# Mutations in a minibinder against a KEOPS complex subunit

The target was a KEOPS complex subunit from Thermoprotei, or possibly one domain of it.

Target sequence: MKAKVTLMLKFRSAKEALTVSSALKPDNLFVKENMRIIQYVKGDLLIVDVEVYGVNDAVGTLKNTVDEILAHIKSIEKVFEKLETV

Starting binder: DDEVEVTDDFTITATATSDDDDGNGTGEFEFRLNGRIAVTLTIESDDEPFSRLFAIAAKFILQMILRSFDDLSEEERKEIEEQIKLLEKAIQ

Modelled complex:
């Protein structure tokens, strides 16, 4: 069994996408042995691939992992938003 | 020509097929919002009930979008909620 999610998020600039990508990288330490997470930036797009394979509950594992990643991305965005609006 | 620019459309697309050989299923779900957000879910399973698992995963993705993106238009939000309701029926 194999379950994969690809997130593609557009930011206002390539610099912002790179900054978010860099801030997100420490959270990749939660990678499990049957899970693969790849993130990269293409222009102003942040792309995050999460693949889970060879487990009983690949869908449940994928859901939890993607939810955590997106929550972290949103938290990073809120920090940057406060810096812009102050 | 083969070059296609990304359109700035709101789309929710789901395709699910069960293989006819040994109960395998593949499904692809895509959500796109004006080139700002694209989420693709792909599931390959050799277990029944594949279509229920796919519906559960697709519902989760849509719920995650609603929870995580607070700049959705009212129209976009309603369409997502309608798709969630359809998926809930499919899960039953």
């Amino acid at each position: 069994m194999k379950a994969k999610v690809t997130l593609m998020l557009k930011f206002r600039s390539a610099k912002e996408a790179l900054t978010v990508s860099s801030a997100l990288k420490p959270d990749n330490l939660f990678v499990k042995e049957n899970m693969r997470i790849i993130q990269y930036v293409k222009g102003d797009l942040l792309i995050v691939d999460v693949e889970v394979y060879g487990v009983n509950d690949a869908v449940g594992t994928l859901k939890n992992t993607v939810d955590e990643i997106l929550a972290h991305i949103k938290s990073i965005e809120k920090v940057f938003e406060k810096l812009e609006t102050v | 020509d083969d070059e296609v620019e990304v359109t700035d459309d709101f789309t929710i697309t789901a395709t699910a097929t069960s293989d006819d050989d040994d109960g395998n299923g593949t499904g692809e779900f895509e959500f796109r919002l004006n080139g700002r957000i694209a989420v693709t879910l792909t599931i390959e399973s050799d277990d029944e009930p594949f279509s229920r698992l796919f519906a559960i995963a697709a519902k989760f993705i849509l719920q995650m979008i609603l929870r995580s993106f607070d700049d959705l238009s009212e129209e976009e939000r309603k369409e997502i909620e309608e798709q969630i309701k359809l998926l809930e029926k499919a899960i039953q």

All structures and binding effects described here were computed, and none was measured.

## R36L, I37V, S45G and F60Y

The mutations R36L, I37V, S45G and F60Y produced much weaker predicted binding than the starting design had. On the binder's third strand, Arg36 had formed a backbone hydrogen bond with target Lys10, while Ile37 and Ser45 had touched target Leu9 and Met1. Phe60, on the binder's helix, had rested against target Lys63. The variant could not be placed reliably, leaving the cause unresolved.

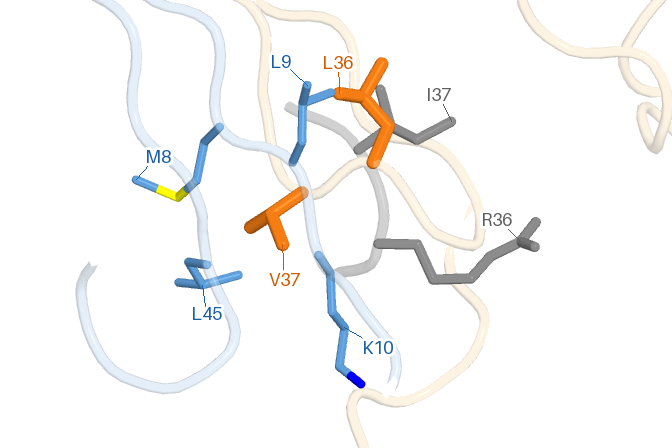
R36L and I37V near target Met8, Leu9 and Lys10, with old side chains gray, new ones orange and target residues blue. Here and below, any dashes link polar atoms that lie close in one sampled model; the text goes by what most predictions agree on, which may be fewer bonds.

## T40Y and I43Y

With T40Y and I43Y, the modelled interaction suffered. Binder Thr40 had paired with the backbone of target Thr6, and Ile43 had grazed the target's first residues and Val59. Two bulky rings may have crowded the paired strands, but no dependable structure emerged to show it.

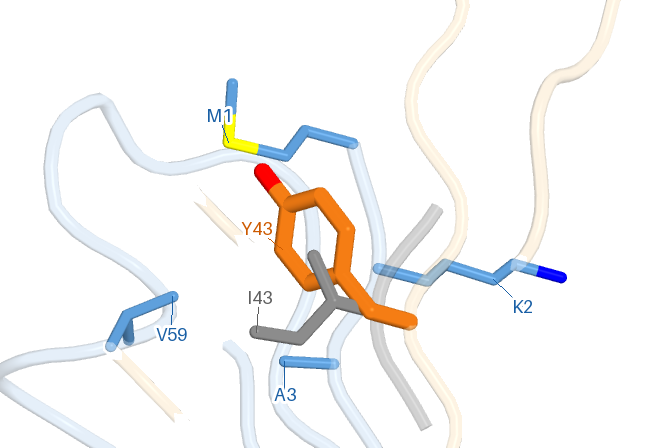
I43Y beside target Met1, Lys2, Ala3 and Val59.

## L41Q, E44K, R67I and F69Y

After L41Q, E44K, R67I and F69Y, the binder was expected to bind far more loosely. Its Leu41 had contacted target Val5, Glu44 had paired with target Lys2, and the loop residue Phe69 had lain against target Leu9 and Leu70. Isoleucine could not replace the salt bridge from binder Arg67 to target Asp67, and two hydrophobic contacts became more polar. The binding mode was uncertain.

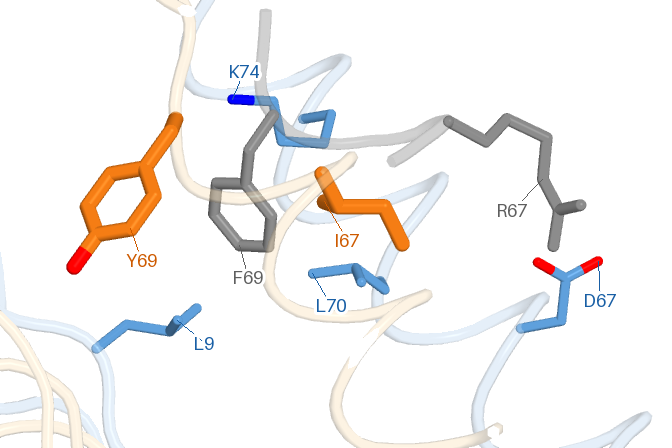
F69Y and R67I, overlaid on the earlier pose, with target Leu9, Asp67, Leu70 and Lys74.

## R36E and R67E

The charge reversals R36E and R67E produced much weaker computed binding, with no trustworthy placement. In the original arrangement, binder Glu67 would have faced target Asp67, exchanging a salt bridge for likely repulsion. The backbone bond from binder position 36 to target Lys10 did not itself require arginine, so that mutation's share was less clear.

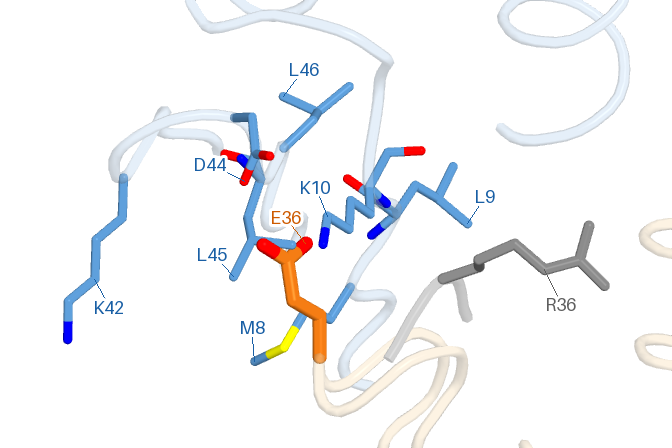
R36E, overlaid on the earlier pose, near target Met8, Leu9 and Lys10.

## R36E, V39M, A57Q and M64R

When R36E was combined with V39M, A57Q and M64R, the predicted interaction suffered badly. Binder Val39 had sat against target Leu7, Ala57 against target Val59, and Met64 against target Val66 and Leu70. Polar or charged groups plausibly suited these hydrophobic surfaces poorly, although the complex was too uncertain to confirm this.

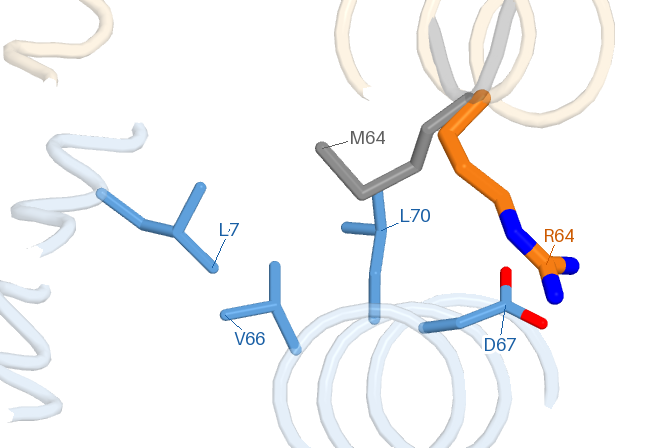
M64R, overlaid on the earlier pose, with target Leu7, Val66, Asp67 and Leu70.

## R36Q and V39L

After R36Q and V39L, the binder was predicted to bind more loosely. It adopted a different pose, in which Gln36 lost the backbone bond to target Lys10 and Leu39 met target Leu9 instead of Leu7. Even these moderate changes apparently disturbed the strand alignment.

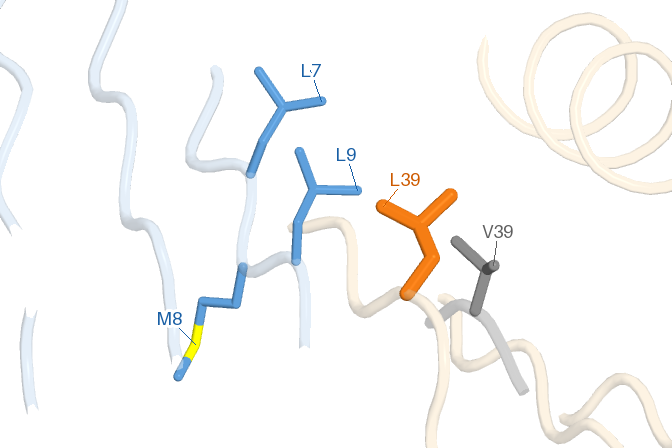
V39L with target Leu7, Met8 and Leu9, the old binder overlaid on the new pose.

## T40I, E44K, F60M and R67W

Together, T40I, E44K, F60M and R67W produced weaker modelled binding. Binder Ile40 and Lys44 kept their backbone bonds to target Thr6 and Lys2, and Met60 reached target Val59 as well as Lys63. Binder Trp67, however, gave up the salt bridge and only brushed target Lys74. That loss was a plausible cause, though it was not tested alone.

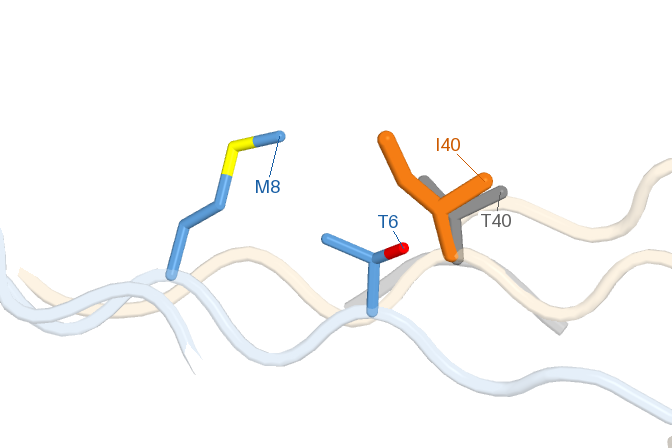
T40I beside target Thr6 and Met8.

## L41Q and S45D

With L41Q and S45D, the computed interaction suffered. Binder Gln41 still touched target Val5, but brought a polar amide to a hydrophobic contact. Binder Asp45 lost the serine's contact with target Met1. A new contact between binder Leu53 and target Val59 evidently did not compensate.

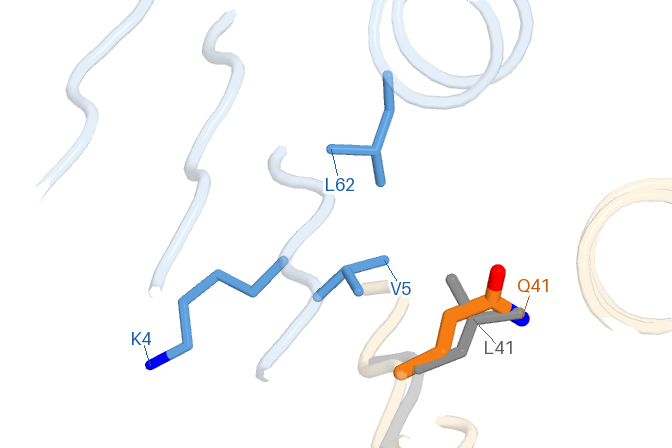
L41Q with target Lys4, Val5 and Leu62.

## L41Q and A57M

After L41Q and A57M, the binder was expected to bind less tightly. Its Met57 extended beyond target Val59 to Leu62, while Gln41 remained against target Val5, so lost contacts did not explain the result. Every variant carrying L41Q fell behind, suggesting a cost for polarity there, although the mutation always had company.

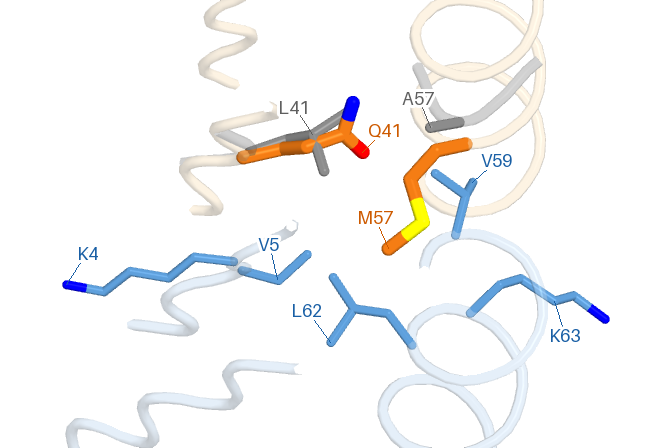
A57M and L41Q among target Lys4, Val5, Val59, Leu62 and Lys63.

## V39Q and T40N

The pair V39Q and T40N produced far weaker predicted binding and no reliable complex. The original binder residues had packed against target Leu7 and paired with target Thr6, respectively. Both were β-branched, a shape that favors strands, so the replacements may have loosened the pairing while putting an amide against leucine.

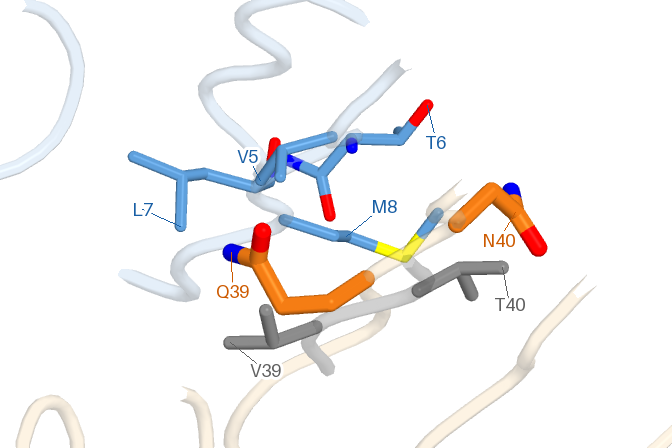
T40N and V39Q, overlaid on the earlier pose, along target Val5, Thr6, Leu7 and Met8.

## I43F, E44W, I56L and R67Q

With I43F, E44W, I56L and R67Q, the modelled interaction suffered severely. Two large rings entered the binder strand where it ran past target Lys2, and neutral glutamine could not form the salt bridge to target Asp67. Binder Ile56 had made no lasting target contact. Without a credible pose, these effects could not be separated.

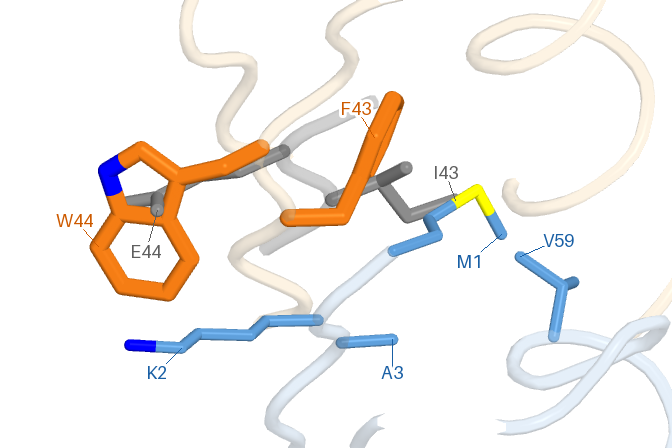
I43F and E44W near target Met1, Lys2, Ala3 and Val59.

## I37V and A38M

After I37V and A38M, the binder was predicted to hold on more loosely. The pose changed, and the shorter binder Val37 no longer reached target Leu9. Binder Ala38 had both packed against target Met8 and bonded to its backbone, whereas Met38 merely skimmed target Met8 and Lys10. This end of the strand pairing appeared to have slipped.

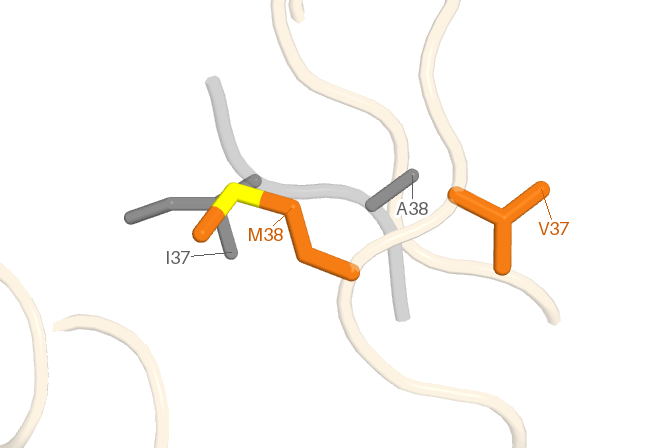
A38M and I37V, the old binder overlaid on the new pose, with no target residue near enough to draw.

## T40E, F60N, I61A and F69G

The set T40E, F60N, I61A and F69G produced much weaker computed binding, and the binder's position became uncertain. Glycine removed the ring that had covered target Leu9 and Leu70, while the helix mutations shrank side chains facing target Lys63 and, marginally, Val5. Binder Glu40 was also less suited to a strand than the threonine opposite target Thr6. Any of these could have contributed.

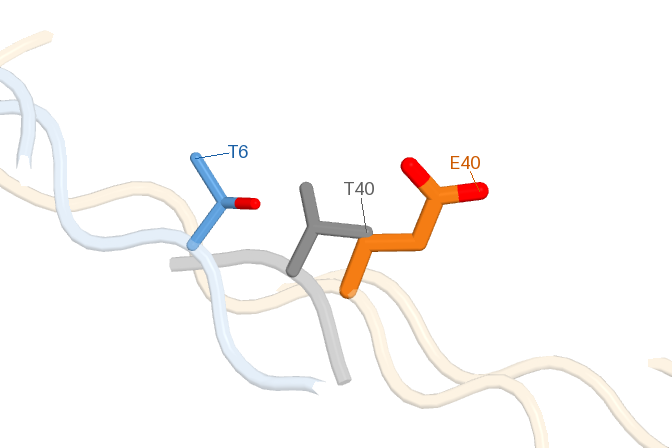
T40E, overlaid on the earlier pose, opposite target Thr6.

## A38E and L53Q

With A38E and L53Q, the predicted interaction benefited. Binder Glu38 kept the backbone bond to target Met8, although the alanine's packing was lost. On the helix, binder Gln53 settled against target Met1, which leucine had only grazed. Binder Ile37 gained target Leu70, while Ser68 lost a hydrogen bond to target Lys74.

Glutamate may have complemented the lysine-bearing target strand, but no new salt bridge appeared, and neither mutation could be credited alone. This variant replaced the starting design as the best design so far, and both mutations were carried forward.

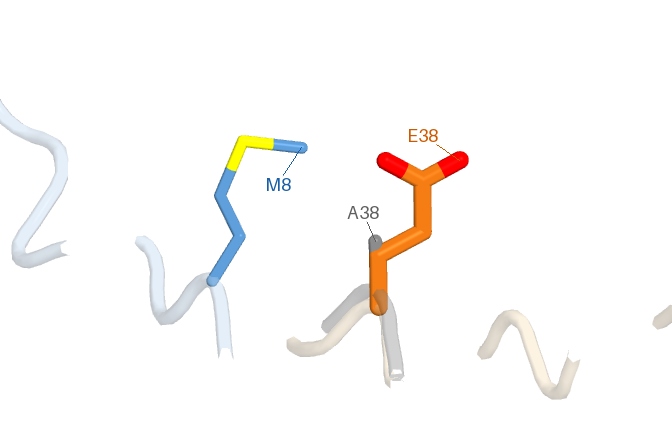
A38E beside target Met8.

## D1S, D47E, F60N and S68Y

After D1S, D47E, F60N and S68Y, the binder was expected to bind more tightly than the best design so far. Binder Ser68 had touched only target Leu70. Tyr68 spread across target Asp67, Leu70, Ala71 and Lys74, and hydrogen-bonded to Asp67, including its backbone. A broad ring with a hydroxyl seemed well matched to this partly hydrophobic, partly charged helix surface.

Binder Asn60 kept target Lys63 but released Asp67, and the loop residues Ser1 and Glu47 made no persistent contact. Binder Ile43, Ile56 and Met64 gained target Met1, Val59 and Lys63, respectively, while Ile37 lost target Leu70. Tyr68 was the likeliest contributor, though it was not isolated. All four mutations were carried forward.

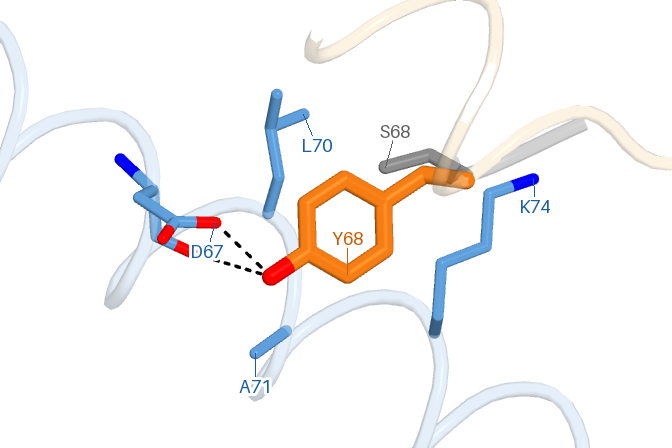
S68Y against target Asp67, Leu70, Ala71 and Lys74.

## E44M, Q53L, Y68V and F69L

The mutations E44M, Q53L, Y68V and F69L produced far weaker predicted binding than the best design so far had. Binder Met44 and Leu53 preserved their predecessors' contacts. Binder Val68, however, lost the hydrogen bonds and retained only target Leu70, and Leu69 lost the phenylalanine's contact with target Lys74. Binder Ile43 and Ile56 also withdrew from target Met1 and Val59. The losses pointed toward the two aromatic residues without distinguishing between them.

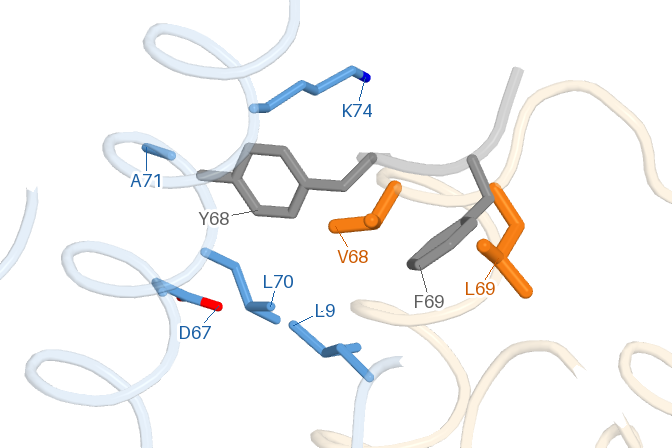
Y68V and F69L with target Leu9, Asp67, Leu70, Ala71 and Lys74.

## The resulting design and what the predictions favored

The best design overall carried D1S, A38E, D47E, L53Q, F60N and S68Y. Its predicted binding was far better than the starting design's, and its interface was modelled with confidence.

Final binder: SDEVEVTDDFTITATATSDDDDGNGTGEFEFRLNGRIEVTLTIESDEEPFSRQFAIAAKNILQMILRYFDDLSEEERKEIEEQIKLLEKAIQ

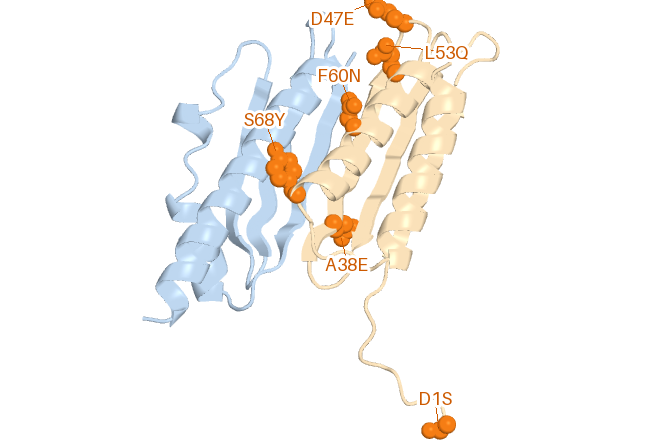
The final complex, with the target pale blue, the binder pale orange and side chains that differ from the start as orange spheres.

The predictions favored a binder strand whose positions 36, 38, 40, 42 and 44 paired with the backbone of target Lys10, Met8, Thr6, Lys4 and Lys2. Between them, hydrophobic Ile37, Val39, Leu41 and Ile43 covered target Leu9, Leu7, Val5 and Ala3, with binder Ser45 and Gln53 against target Met1.

Along the target helix, they favored binder Ile56 and Ala57 against Val59, and binder Met64 across Val66 and Leu70. Target Asp67 was best served by binder Arg67 and Tyr68, with the tyrosine and binder Phe69 also reaching target Lys74. Binder position 60 accommodated asparagine.

Variants fared worse when they replaced binder Arg36, Thr40 or Arg67, put polar groups at 39, 41 or 64, added rings at 43, or shrank the aromatics at 68 and 69. Because the mutations always came in groups, these were cautions about combinations, and no single substitution was shown to be responsible.